User: The target is the nucleoid-associated protein Lcho_1975 from Leptothrix cholodnii.

Target sequence: MIKGQLAGLMKQAQAMQDNLKKAQDELANVEVEGQSGAGLVKVVMTCKHDVKRLSIDPSLLADDKDMLEDLVAAAFNDAVRRAEAVSQEKMGKLTAGMPLPPGMKFPF

Starting nanobody sequence: QVQLQESGGGLVQAGGSLRLSCTTSGFISNIKLMSWFRQAPGEEREFVGAIDARKGTTYYADSVKGRFTISRDNAKNTFYLQMNSLKTEDTAVYYCAAFVMFGSPANDEAYWGQGTQVTVSS

Modelled complex:
Amino acid sequence: MIKGQLAGLMKQAQAMQDNLKKAQDELANVEVEGQSGAGLVKVVMTCKHDVKRLSIDPSLLADDKDMLEDLVAAAFNDAVRRAEAVSQEKMGKLTAGMPLPPGMKFPF
Amino acid sequence: QVQLQESGGGLVQAGGSLRLSCTTSGFISNIKLMSWFRQAPGEEREFVGAIDARKGTTYYADSVKGRFTISRDNAKNTFYLQMNSLKTEDTAVYYCAAFVMFGSPANDEAYWGQGTQVTVSS
Repeated sequence: MIKGQLAGLMKQAQAMQDNLKKAQDELANVEVEGQSGAGLVKVVMTCKHDVKRLSIDPSLLADDKDMLEDLVAAAFNDAVRRAEAVSQEKMGKLTAGMPLPPGMKFPF
Repeated sequence: QVQLQESGGGLVQAGGSLRLSCTTSGFISNIKLMSWFRQAPGEEREFVGAIDARKGTTYYADSVKGRFTISRDNAKNTFYLQMNSLKTEDTAVYYCAAFVMFGSPANDEAYWGQGTQVTVSS
């Protein structure tokens, strides 16, 4: 191994690390929609779990508090599952088939 | 999993009545909410009404309130949509949907039927 091959590997590792950090930072702008009740409650959430919108069908605003609470909880949990799946897919594609230099690990 | 089959769709004159059926099978004891949705060509799917599978509480969209009634027959595992005073605007494919929770809100799913056509002529 000559000095030029080692320098090339380190440059490639740095570029890869920069791409992974950029992808993690971009997750704050990736939105998903969770649902419950076959769409009666919807939650828009970022992949960093920042809630952007809660939508409740007006019919649920009747006097059945327990159904409303269950559906709202279910919609948030669905949104979290979708956000985590999108995050893992995005980070997994960046790391697929990638040889890691010693001491480097994926940030997820 | 839950399987859903709609029936009872057809052609009816404005002002008339029609009853749709939704027969359920599979893991039906976990059904939390049974719903009816409809979709006209070129439009988004629209909520029509729902029934709490345990308590029997019903919920309706404003556009159908007073004209449509949801009921159930637990012995037949069947939910009904009684549609009265039908208007041409009610023309759509009607879908039955089941929202299922497996013990907690963190473990849920929605199941859909294949749809039944309702056509209201003037």

Advisor: All structures here are computed, and every statement about binding is a prediction from scoring a modelled interface, not a measurement.

User: Numbering sequentially along each chain, what happens on changing the binder's aspartate 52 to glutamate?

Advisor: The modelled interface deteriorates. Asp52, in CDR2, rests against the target's Met67, close to the like charge of its Asp64. Glutamate keeps that charge on a longer side chain, but the variant has no reliable pose to show the consequences.

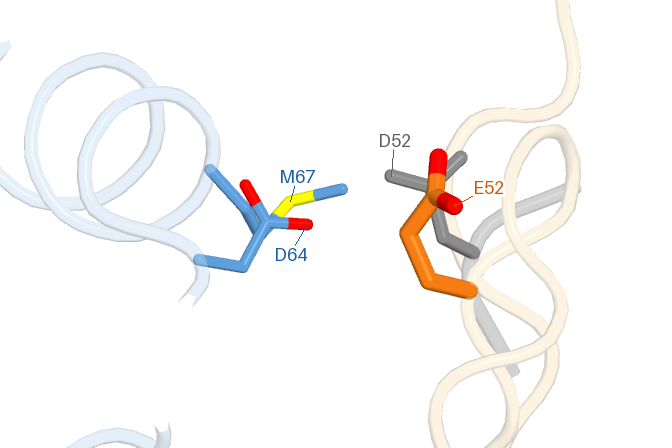
Aspartate 52 to glutamate near target Asp64 and Met67, with the old side chain gray, the new one orange and target residues blue. The close-ups each come from a single predicted structure, whose polar contacts are dashed; a bond that most other predictions lack is treated as absent in the text.

User: What about the binder's tyrosine 59 to arginine?

Advisor: Predicted affinity decreases. Tyr59, also in CDR2, lies against target Ser59, Leu60, Asp64 and Met67 and hydrogen bonds to Asp64. Arginine might seem suited to an acidic neighbour, but it cannot be placed with confidence, so losing the ring's packing is only a possible cause.

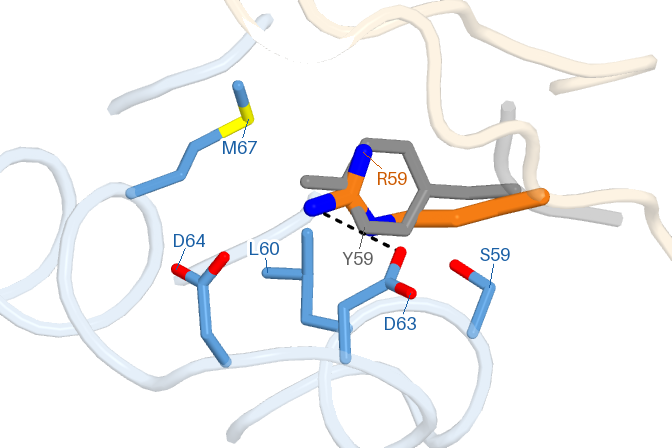
Tyrosine 59 to arginine, with target Ser59, Leu60, Asp64 and Met67.

User: And tyrosine 59 to histidine?

Advisor: This variant is inferior by the score. Its pose is uncertain, though a smaller, more polar ring may cover the target's Leu60 and Met67 less well.

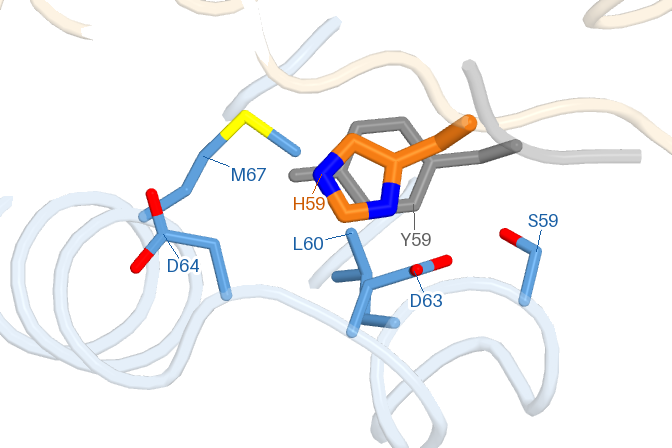
Tyrosine 59 to histidine beside target Ser59, Leu60, Asp64 and Met67.

User: How does tyrosine 59 to aspartate fare?

Advisor: Predicted affinity decreases sharply, and the starting design remains the running best. No dependable pose emerges. Aspartate removes the ring and would bring a negative charge near target Asp64, plausibly a double penalty.

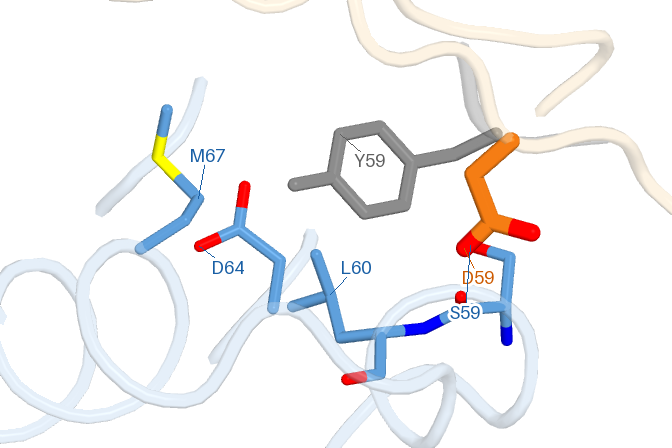
Tyrosine 59 to aspartate, laid onto the earlier design's pose, with target Ser59, Leu60, Asp64 and Met67.

User: What does changing the binder's phenylalanine 99 to lysine do?

Advisor: The modelled interface deteriorates. Phe99, in CDR3, sits against target Ser36, Gly37 and Leu71. Lysine's contacts are unresolved, but this uncharged patch probably offers little compensation for burying a charge.

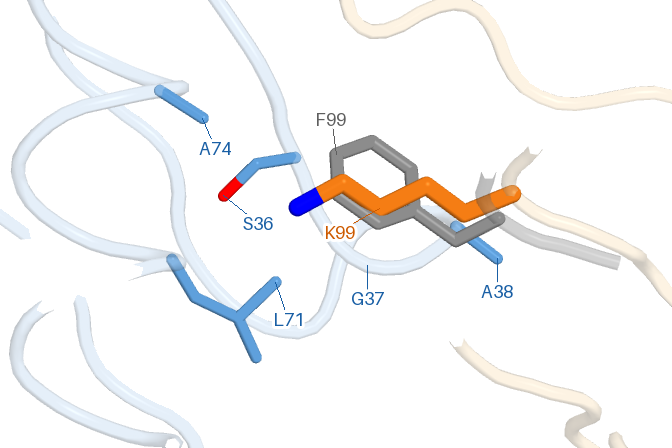
Phenylalanine 99 to lysine near target Ser36, Gly37 and Leu71.

User: And the binder's arginine 54 to serine?

Advisor: Predicted affinity increases, and Ser54 is carried forward in the running best. Neither residue at this CDR2 position touches the target consistently, so the contacts do not explain the gain.

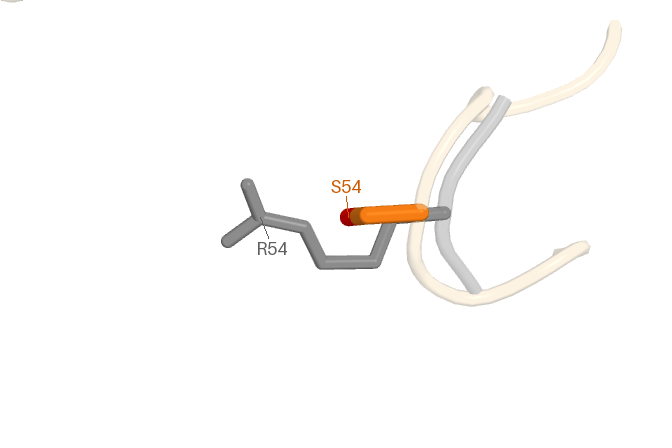
Arginine 54 to serine, with no target residue close enough to draw.

User: With Ser54 in place, what about tyrosine 59 to arginine?

Advisor: It is far inferior by the score. In the running best, Tyr59 meets target Ser59, Leu60, Ala62 and Met67. The variant's pose is unreliable, but a flexible, charged side chain seems a poor match for that largely nonpolar surface.

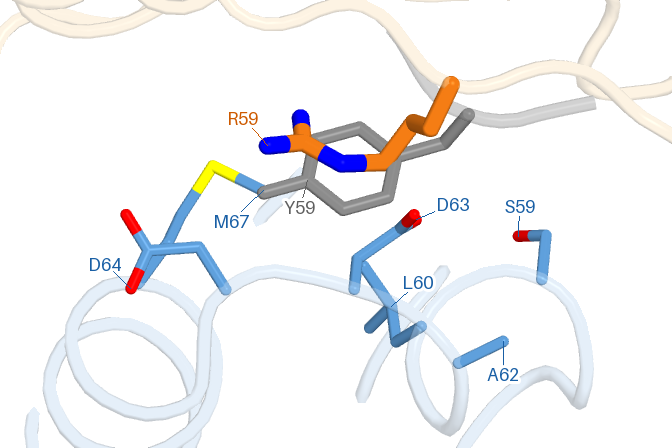
Tyrosine 59 to arginine among target Ser59, Leu60, Ala62 and Met67.

User: And tyrosine 59 to histidine on that same background?

Advisor: The modelled interface deteriorates greatly. Histidine keeps a ring, so aromatic character alone appears insufficient for the patch tyrosine covers, although there is no trustworthy pose to confirm this.

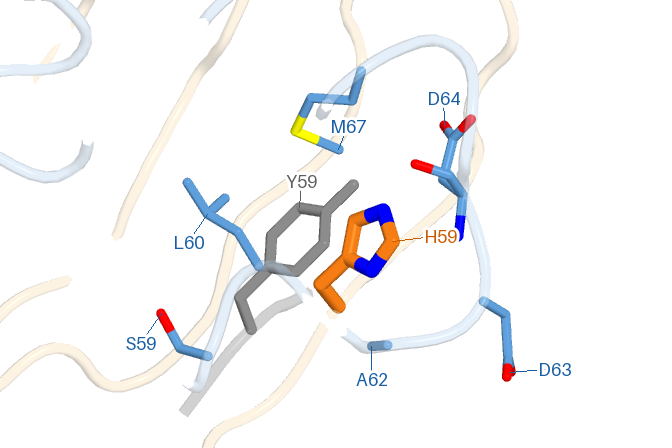
Tyrosine 59 to histidine among target Ser59, Leu60, Ala62 and Met67.

User: What comes of the binder's aspartate 52 to arginine?

Advisor: Predicted affinity decreases steeply. Reversing the charge could in principle relieve repulsion from target Asp64, yet the variant cannot be positioned reliably. Since glutamate and arginine both do worse despite opposite charges, a short side chain may matter most beside target Met67.

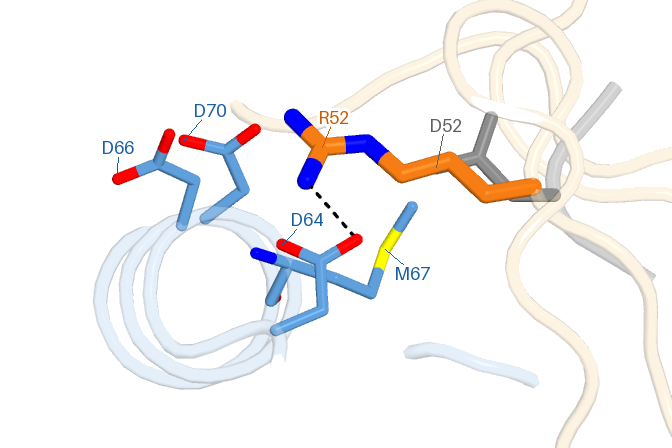
Aspartate 52 to arginine, with target Asp64, Asp66, Met67 and Asp70.

User: How about the binder's aspartate 108 to serine?

Advisor: The modelled interface improves, so Ser108 joins Ser54 in the running best. Asp108, in CDR3, forms a salt bridge with target Arg81, whereas serine only grazes target Ala74. That trade does not obviously explain the gain. In the starting design Asp108 also lies near target Asp78, so relief of repulsion is one possibility.

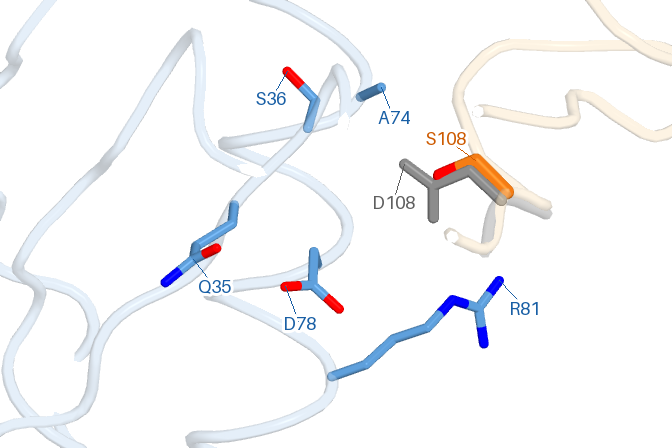
Aspartate 108 to serine near target Ala74, Asp78 and Arg81.

User: What about the binder's lysine 32 to tyrosine?

Advisor: By the score, this is far inferior to the running best. Lys32, in CDR1, makes a salt bridge with target Asp70, which neutral tyrosine cannot form. With the new pose in doubt, either the lost charge or the added bulk could be responsible.

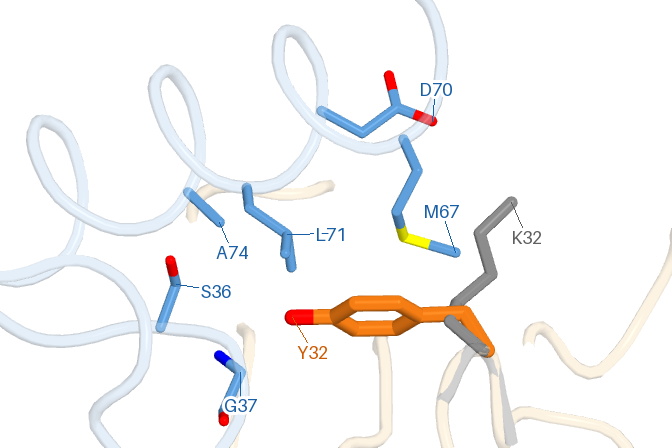
Lysine 32 to tyrosine, laid onto the earlier design's pose, with target Met67, Asp70 and Leu71.

User: With both serines present, how does tyrosine 59 to histidine do?

Advisor: Predicted affinity decreases. Tyr59 here contacts target Ser59, Leu60 and Met67. Histidine stays against Ser59, hydrogen bonds to its backbone, and both touches and hydrogen bonds to target Asp63, but it leaves Leu60 and Met67.

Elsewhere, binder Leu33 loses target Met67, binder Lys55 loses its salt bridge to target Asp66 while settling against Asp64, and binder Asp52 comes near the like charge of target Asp63. The new hydrogen bonds apparently do not make up for these changes.

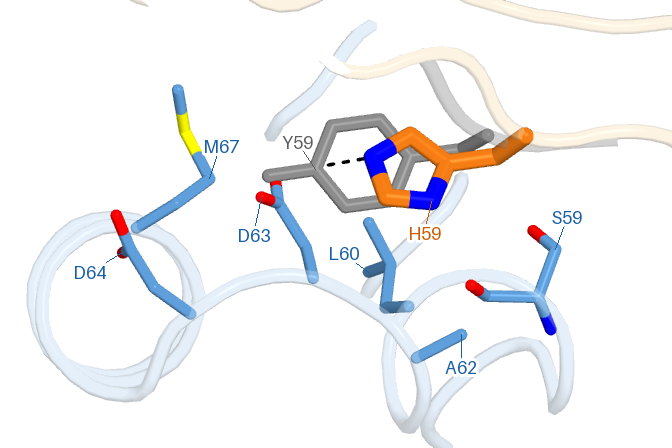
Tyrosine 59 to histidine, with target Ser59, Leu60, Asp63 and Met67.

User: And the binder's phenylalanine 99 to isoleucine?

Advisor: Predicted affinity is essentially unchanged, and the running best keeps Phe99. Phenylalanine touches target Ser36, Gly37, Leu71 and Ala74, while isoleucine touches Gly37 and Ala38.

Other contacts shift too. Binder Ala106 gains a hydrogen bond from its backbone to target Asn77, binder Asn107 hydrogen bonds to target Arg81, and binder Ser108 meets target Ser36. Meanwhile binder Phe47 leaves target Asp57, and binder Pro105 leaves target Ala73 and Ala74. The gains and losses seem to cancel.

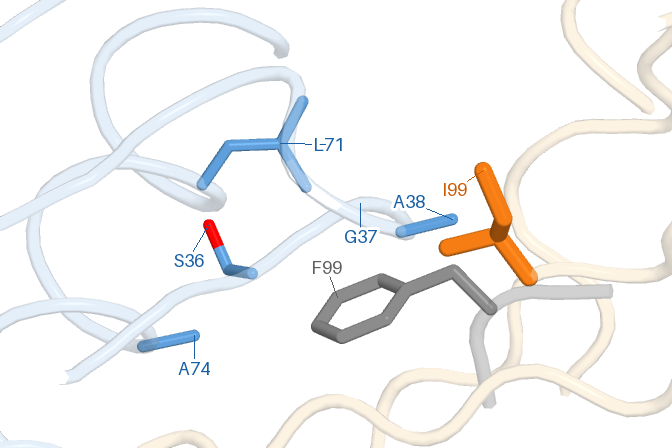
Phenylalanine 99 to isoleucine, with target Ser36, Gly37, Ala38, Leu71 and Ala74.

User: What happens with the binder's alanine 110 to aspartate?

Advisor: The variant is superior by the score and becomes the running best. Ala110, in CDR3, simply touches target Ala38. Aspartate lies against both Gly37 and Ala38 and hydrogen bonds to their backbone. Loops often leave backbone NH groups free for a carboxylate, which may explain the gain.

Binder Phe37 also picks up target Leu40, and binder Pro105 picks up target Asp70. The improvement comes despite the loss of binder Lys32's salt bridge to Asp70 and of the contacts that binder Phe47 and Phe99 make with target Asp57 and Ser36, respectively.

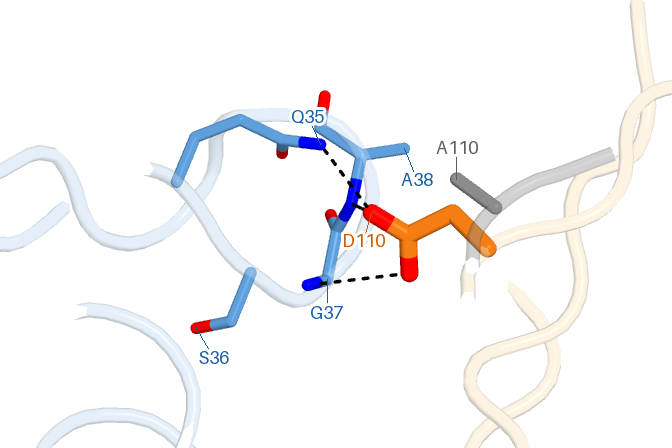
Alanine 110 to aspartate beside target Gln35, Ser36, Gly37 and Ala38.

User: How does the binder's leucine 33 to valine compare?

Advisor: The modelled interface deteriorates markedly. Either residue at this CDR1 position touches target Met67, but with valine, binder Tyr59 gains Met67 and loses target Ser59 and Leu60. The shorter side chain may alter how the binder sits, so that a conservative replacement costs contacts elsewhere.

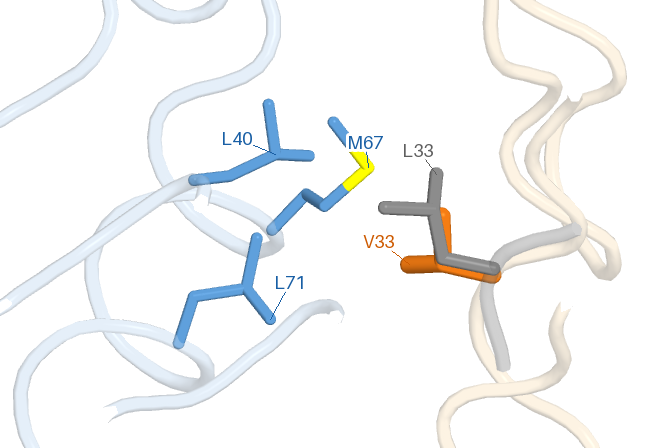
Leucine 33 to valine near target Leu40, Met67 and Leu71.

User: And the binder's phenylalanine 99 to tyrosine?

Advisor: Predicted affinity decreases. Both rings contact target Gly37, Leu71 and Ala74, but binder Met101 loses its contact with target Asp70. The added hydroxyl may be awkward in this nonpolar spot and disturb the rest of CDR3.

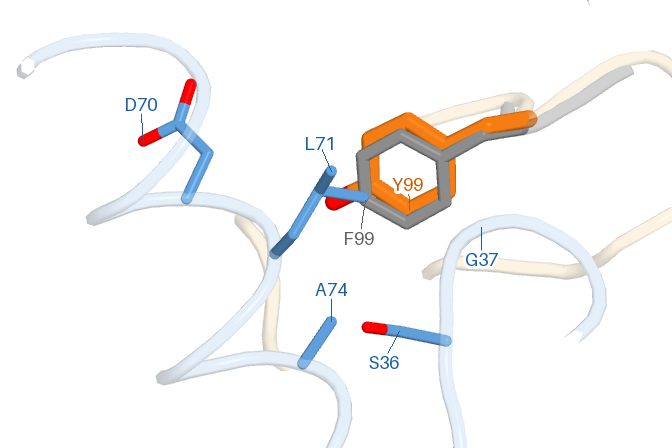
Phenylalanine 99 to tyrosine, with target Gly37, Asp70, Leu71 and Ala74.

User: Which design is best overall?

Advisor: The one combining arginine 54 to serine, aspartate 108 to serine and alanine 110 to aspartate. It is far superior to the start by the score, and its interface is predicted with moderate confidence.

Final sequence: QVQLQESGGGLVQAGGSLRLSCTTSGFISNIKLMSWFRQAPGEEREFVGAIDASKGTTYYADSVKGRFTISRDNAKNTFYLQMNSLKTEDTAVYYCAAFVMFGSPANSEDYWGQGTQVTVSS

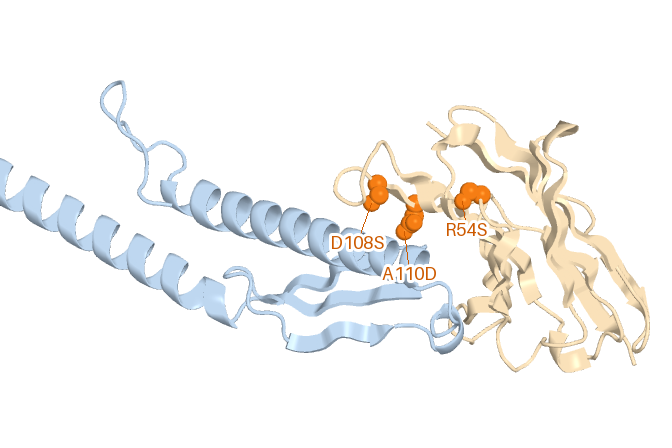
The whole final complex, with the target pale blue, the binder pale orange and side chains that differ from the start as orange spheres.

User: What does this target want from a binder?

Advisor: The predictions favor nonpolar coverage of its helical surface: binder Leu33 on target Met67, binder Tyr59 on target Ser59 and Leu60, and binder Phe99 on target Leu71 and Ala74. Isoleucine does about as well at position 99. The binder's framework residues Phe37, Phe47 and Trp112 cover the area around target Ala38 and Leu40, its Met101 and Pro105 meet target Asp70, and its Ala106 backbone bonds to target Arg81, though no variant tests these positions.

Among polar residues, they favor aspartate at binder position 110, bonding to the target's Gly37 and Ala38 backbone, and small, neutral serines at 54 and 108. Binder Lys55 pairs with target Asp64 and Asp66. Lysine is preferred to tyrosine at binder position 32, even though its salt bridge is absent from the final model.

On the binder, the predictions argue against lengthening Asp52, shortening Leu33, exchanging Tyr59 for histidine or a charged residue, and adding a charge or hydroxyl at position 99.